# Reading a minibinder interface on a GatB/YqeY domain

The starting design is a 67-residue helical minibinder against a GatB/YqeY domain-containing protein from the Rhizobium/Agrobacterium group. None of these binders has been made or assayed, so every structure and binding effect here is a prediction.

Target: MTTKTELHDRIKADIDTAFRAGEKHRTDVLKTLISDAVTLAKKDEDRLPTNIEIVALLRKFIANAATMAAAFDKDGRAEKASLARAEIVILTGYLPPEVSADDIRAFLEGLKASGDIAIGPKGLGDAVKALKAKYGDAFDGKTMTPIAKEVVAG

Starting design: QSEREAKRIAYLVKNGASDKEIDRAIRKLGFSDEDIEDIKDFIKDFGDLPEEEFVFVLKDLIEMMRS

Structure prediction before any mutation:
């Protein structure tokens, strides 16, 4: 299937919009994200970052910002904590809709019950493949694979 | 241990290592020939994931195959 890259262009356009609006923090956050995404995509070839790559980086930046906000609170640096939390809000706006663990489990249990995925280690590959097909850009290996592992173990 | 092994294989896949080098790294995991072929099929299906996500998915496969 085609590899989508439109999120790159969307964020680049939003950088320009934020800059023209004088939104310095938003501009800086989005510029850093895109710079990192472009750098990672060019590691082995000259290309644009895919939507999947950008979403993974969004999740990484959000997790890091949450860690930094907690650290700044512990150190009494409320203004810095507030900026870290603002970064989370900015970046979350680009994420695909969140998929609940209950929805993921129900989907996989249905496939197991119908015999479409095997029980045991061989079933894990089939389950993750099904999750990628169903959720596309919303697929998150860190949160979804442990659920798949539990379902196919039983 | 499984995370380190998954990271090694993921780095080889993402950095364009030869099929022979990737096969050697997989064989070091200590599984049967049938299981090795399953892992190779898995890499074909999921090697396009961003490196950190590929590591997580591969690590869980290795752990489950060993349990």

The binder sits on the target through helices 3 and 4 and their connecting loop. Its Phe42, Phe46, Val57, Leu61 and Met64 lie along the target helix running from Pro121 to Lys132, while its acidic side chains pair with nearby target lysines. Each variant is built on, and compared with, the best design so far, called the working design.

## 1. D48W

Binder Asp48, in the loop, forms a salt bridge with target Lys132. Replacing it with tryptophan is predicted to be harmful. The variant has no reliable placement, so contacts cannot tell us whether charge, bulk or loop shape is responsible.

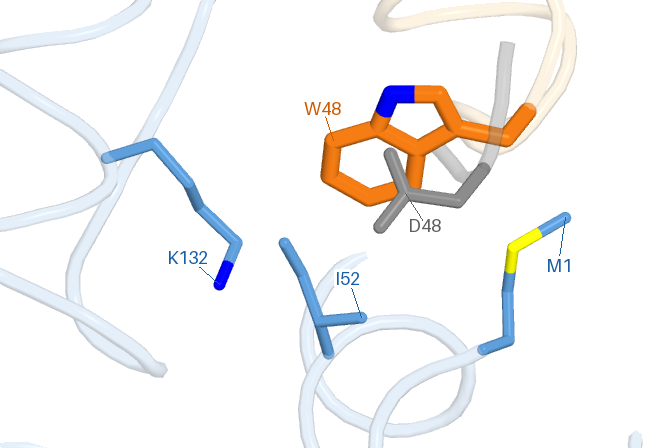
D48W near target Met1, Ile52 and Lys132, with the old side chain gray, the new one orange and target residues blue. In every panel, a dashed line is a polar contact in that particular model; a bond that most other predictions lack is treated as absent in the text.

## 2. E52P

In helix 4, binder Glu52 bridges to target Lys60 and Lys142. The proline variant underperforms in silico. Its binding mode is uncertain, but proline removes the charge and restricts the backbone, and either could matter.

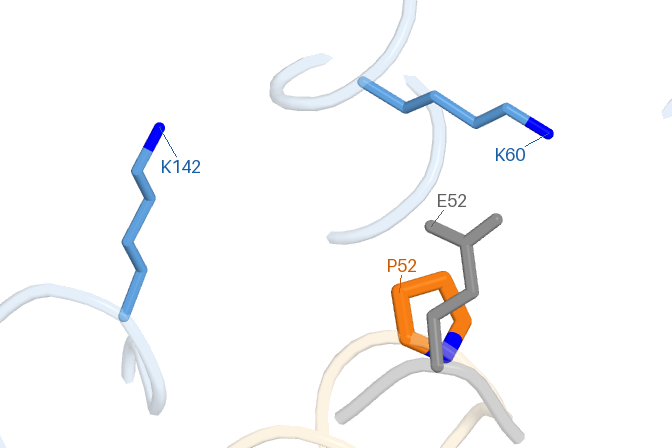
E52P with target Lys60 and Lys142.

## 3. E53R and D60W

Binder Glu53 hydrogen-bonds to the backbone of target Gly141, close to the like-charged Asp140. Binder Asp60 rests against target Thr145 and Lys149. With both substituted, the design is far less likely to bind, by the model. No dependable pose emerges, and the blame cannot be divided between the substitutions.

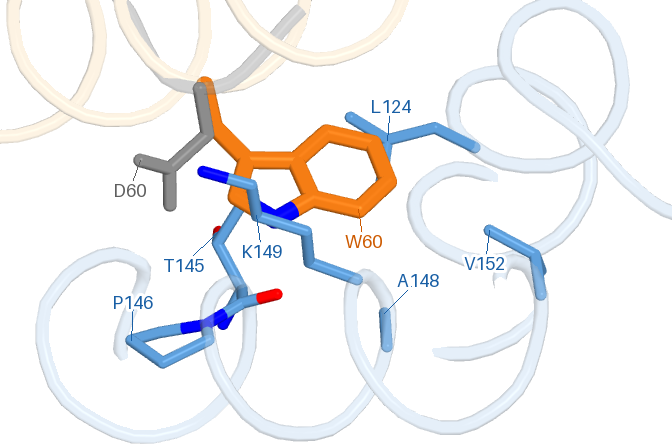
D60W overlaid on the earlier pose, near target Thr145, Pro146 and Lys149.

## 4. D48M

Methionine now replaces the binder aspartate that pairs with target Lys132. The substitution is predicted to be harmless, with no clear gain. Met48 touches target Met1, and binder Phe56 reaches Gly141, while binder Leu49 loses Phe139 and Glu52 loses its Lys142 bridge. Apparently the Asp48 salt bridge is dispensable, so its loss alone is a poor explanation for variant 1.

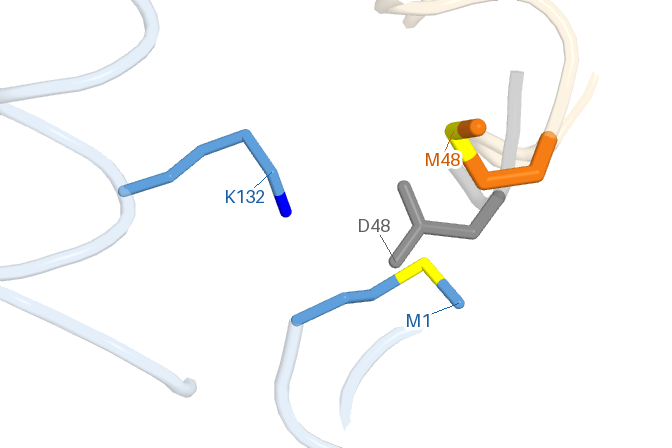
D48M with target Met1 and Lys132.

## 5. E53K

This substitution reverses the charge of binder Glu53, which contacts the backbone of target Gly141 beside Asp140. It underperforms badly in silico, and the model cannot place the binder with confidence. Relieving repulsion from Asp140 sounds attractive, but lysine cannot accept a hydrogen bond and would sit near target Arg59 and Lys142. The arginine in variant 3 may have the same problem.

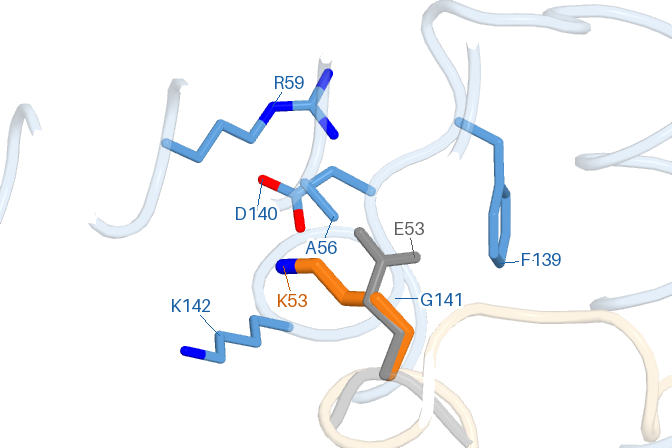
E53K overlaid on the earlier pose, near target Arg59, Asp140, Gly141 and Lys142.

## 6. K14R and F46R

Binder Lys14, in helix 1, only grazes target Asp44, whereas Phe46, in helix 3, lies against target Gly125, Val128, Lys129 and Lys132. The pair of arginines is predicted to be very harmful, leaving no trustworthy pose. Putting a positive charge among lysines in place of a well-packed ring is the likelier cause, though neither substitution is tested alone.

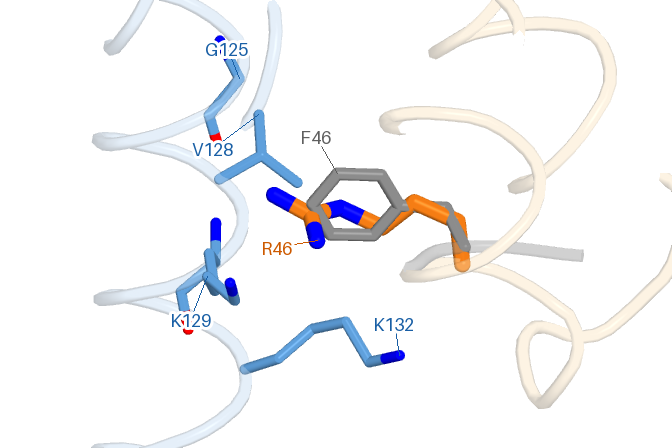
F46R overlaid on the earlier pose, with target Gly125, Val128, Lys129 and Lys132.

## 7. M64K

Near the end of helix 4, binder Met64 nestles among target Gly120, Pro121, Leu124, Lys149, Val152 and Ala153. Lysine here makes the design much less likely to bind, by the model. No convincing complex results, probably because this largely nonpolar pocket offers little to compensate a buried charge.

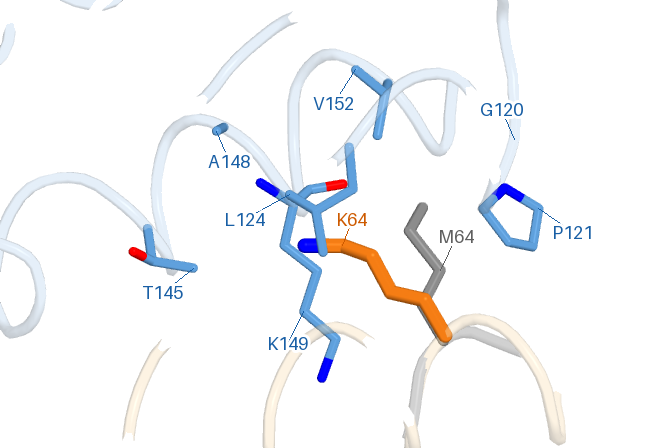
M64K overlaid on the earlier pose, near target Pro121, Leu124, Lys149 and Val152.

## 8. V57T and M65I

Both positions are in binder helix 4, where Val57 contacts target Val128 and Thr145, and Met65 contacts Pro121. The variant underperforms in silico, and its placement is uncertain. One substitution adds polarity and the other adds branching near the backbone, but this pairing cannot separate their effects.

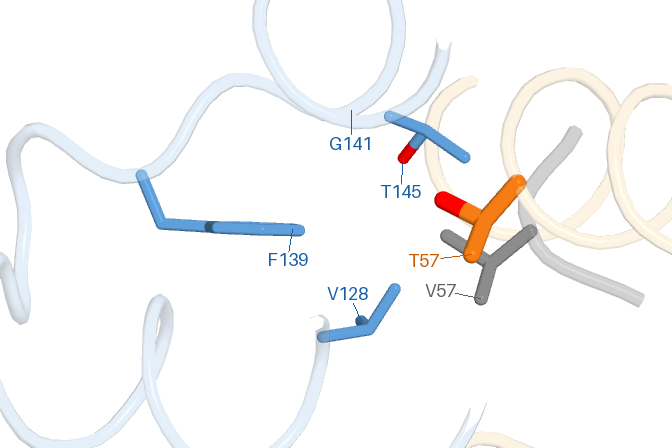
V57T with target Val128, Phe139, Gly141 and Thr145.

## 9. V57T

Here threonine alone replaces binder Val57, the neighbor of target Val128 and Thr145. It is predicted to be harmful, again without a settled pose, so M65I is not needed to explain variant 8. Threonine is about the size of valine, which suggests that its hydroxyl is unwelcome on this nonpolar patch.

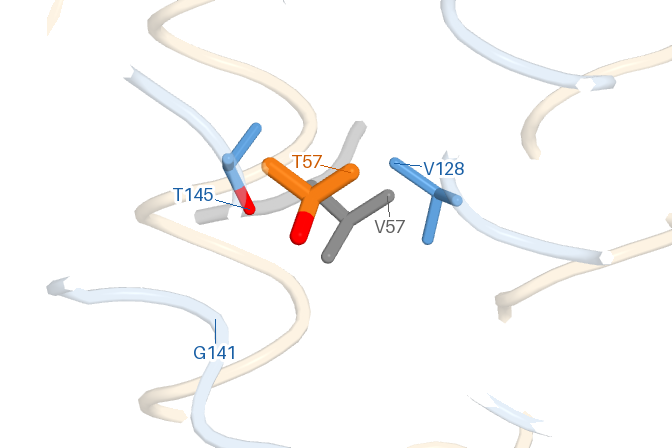
V57T with target Val128, Gly141 and Thr145.

## 10. L61A

Binder Leu61, in helix 4, leans on target Leu124. Trimming it to alanine makes the design far more likely to bind, by the model, and this becomes the working design.

Ala61 hardly reaches Leu124, but binder Phe42 now contacts that residue and Phe56 meets target Gly141. Binder Glu52 loses its Lys142 bridge. The smaller side chain may let the helices settle differently, although these shifts do not fully explain so large a gain.

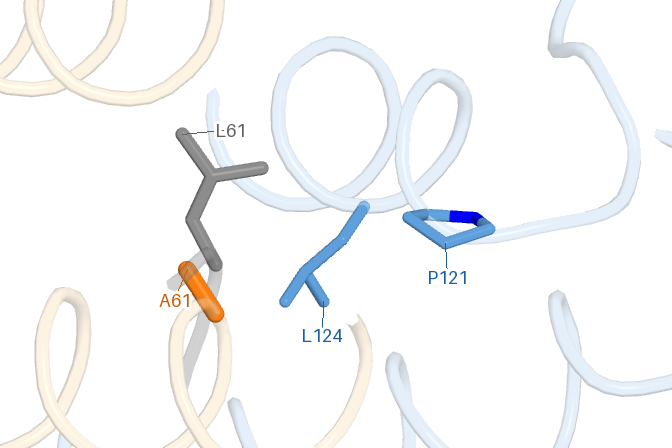
L61A with target Pro121 and Leu124.

## 11. D48W

In the Ala61 design, binder Asp48 has no consistent partner on the target. Tryptophan at this position underperforms by a wide margin in silico. With no credible pose and no steady contact to lose, the contacts leave this unexplained.

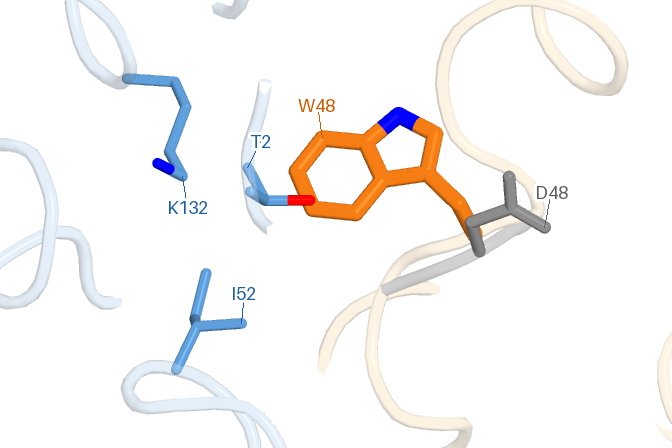
D48W near target Thr2, Ile52 and Lys132.

## 12. V57M and A61L

Binder Val57 currently touches target Val128, and Ala61 just brushes Leu124. Lengthening the first and restoring leucine at the second is predicted to be helpful, and both substitutions carry forward.

Met57 reaches target Phe139 and Gly141, while Leu61 covers Pro121 and Leu124. Binder Glu52 regains Lys142 and Phe56 moves from Gly141 to Pro146, though Phe42 leaves Leu124 and Glu53 loses a bridge to Arg59. This design differs from the start only by V57M, so methionine earns the gain over the start, plausibly through its longer nonpolar reach. Whether leucine or alanine suits it better at position 61 remains untested.

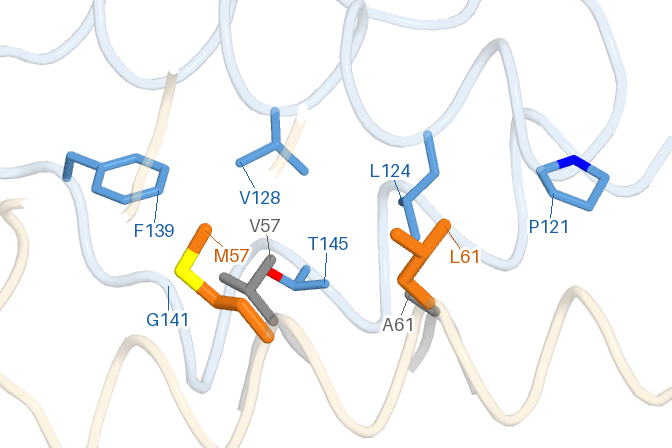
V57M and A61L with target Pro121, Leu124, Val128, Phe139 and Gly141.

## 13. L49E and E63D

Binder Leu49, in the loop, rests on target Lys132, and Glu63, in helix 4, pairs with Lys149. Together the substitutions leave the design less likely to bind, by the model.

Glu49 adds a salt bridge to Lys132, but the shorter Asp63 scarcely reaches Lys149, which bridges to binder Asp60 instead. Binder Met57 gains target Thr145, while Pro50 loses target Glu53 and Phe56 loses Pro146. Either substitution could be responsible, and new salt bridges evidently do not guarantee a better prediction.

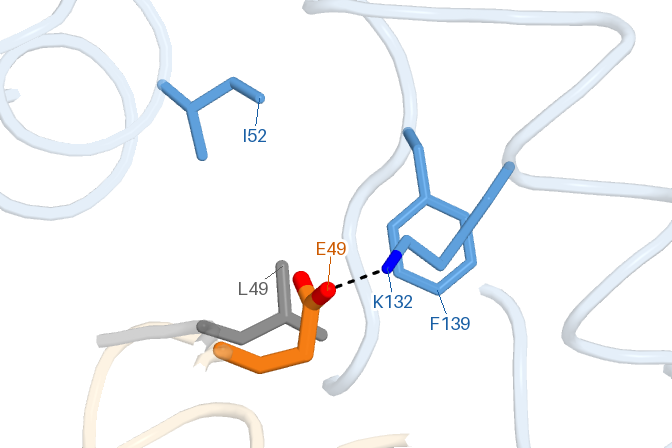
L49E with target Ile52, Lys132 and Phe139.

## 14. F46Y

This substitution adds a hydroxyl to binder Phe46, whose ring sits against target Val128, Lys129 and Lys132. The change is predicted to be severely harmful, and no reliable pose is found. The site may have no room for a polar tip, which would also fit the arginine result in variant 6.

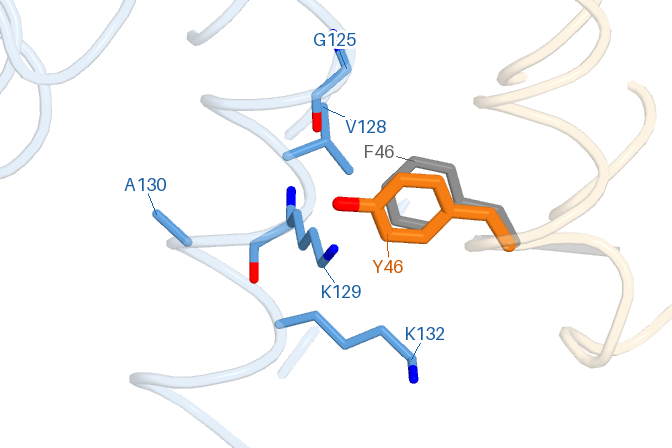
F46Y overlaid on the earlier pose, near target Val128, Lys129 and Lys132.

## 15. E52D

Binder Glu52 both lies against target Lys142 and pairs with its charge. Aspartate performs about equally in silico, so the working design keeps glutamate. Asp52 preserves both interactions, and binder Asp60 gains a bridge to target Lys149. Unlike proline, the shorter acid seems able to do the same job.

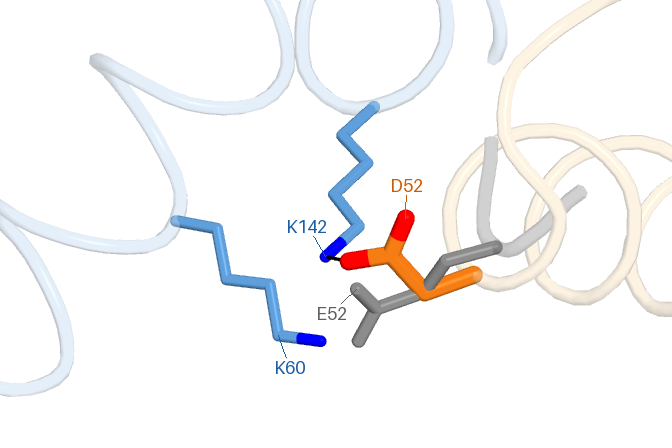
E52D with target Lys60 and Lys142.

## 16. D48W

With Met57 and Leu61 in place, binder Asp48 still makes no lasting target contact. The tryptophan variant outperforms the working design in silico and is kept.

Trp48 lies on target Ile52, Glu53 and Ala56. Binder Phe46 gains Phe139, Glu34 bridges to Lys122, and Asp45 hydrogen-bonds to Lys132 through the backbone. Meanwhile binder Leu49, Pro50 and Leu61 lose target Lys132, Glu53 and Pro121, respectively. The indole probably helps by covering additional surface. Since the same substitution is predicted to hurt both Val57 designs, its benefit appears to depend on Met57, perhaps through how the loop is positioned.

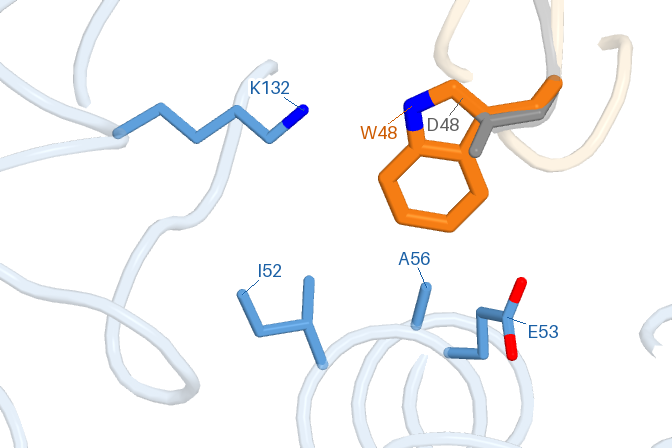
D48W with target Ile52, Glu53, Ala56 and Lys132, the old binder overlaid on the new pose.

## What this target wants from a binder

The best design overall is variant 16, which differs from the start by D48W and V57M. By the model, it is far more likely to bind than the starting design, and its interface is confidently predicted.

Final design: QSEREAKRIAYLVKNGASDKEIDRAIRKLGFSDEDIEDIKDFIKDFGWLPEEEFVFMLKDLIEMMRS

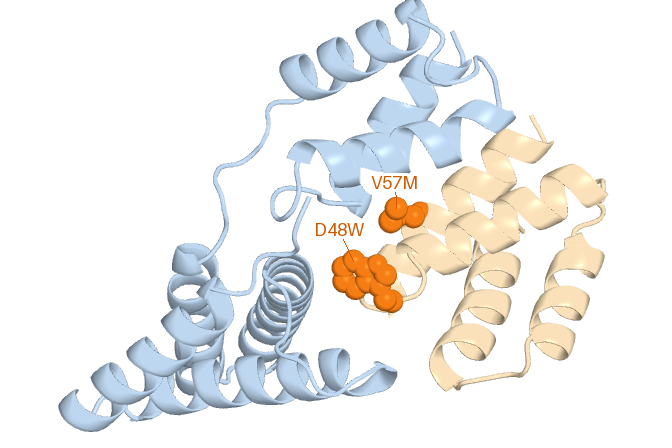
The final complex, with the target pale blue, the binder pale orange and side chains that differ from the start as orange spheres.

The predictions favor a nonpolar core on the binder: phenylalanine at 46 against target Val128 and Phe139, methionine at 57 reaching Phe139 and Gly141, and methionine at 64 in the pocket around Leu124 and Val152. Binder position 61 takes leucine alongside Met57, though alanine does much better alongside Val57. Tryptophan at 48 extends the interface to target Ile52 and Ala56, but is favored only with Met57 present.

Around that core, the modelled binder offers acids to a positively charged rim. Its Glu34 and Asp38 meet target Lys122, Asp45 meets Lys129, Glu53 meets Arg59, and Asp60 and Glu63 meet Lys149. Either acid serves at binder position 52.

The predictions argue against positive charge at binder positions 53 and 64, and probably 46, against hydroxyl groups at 46 and 57, and against proline at 52.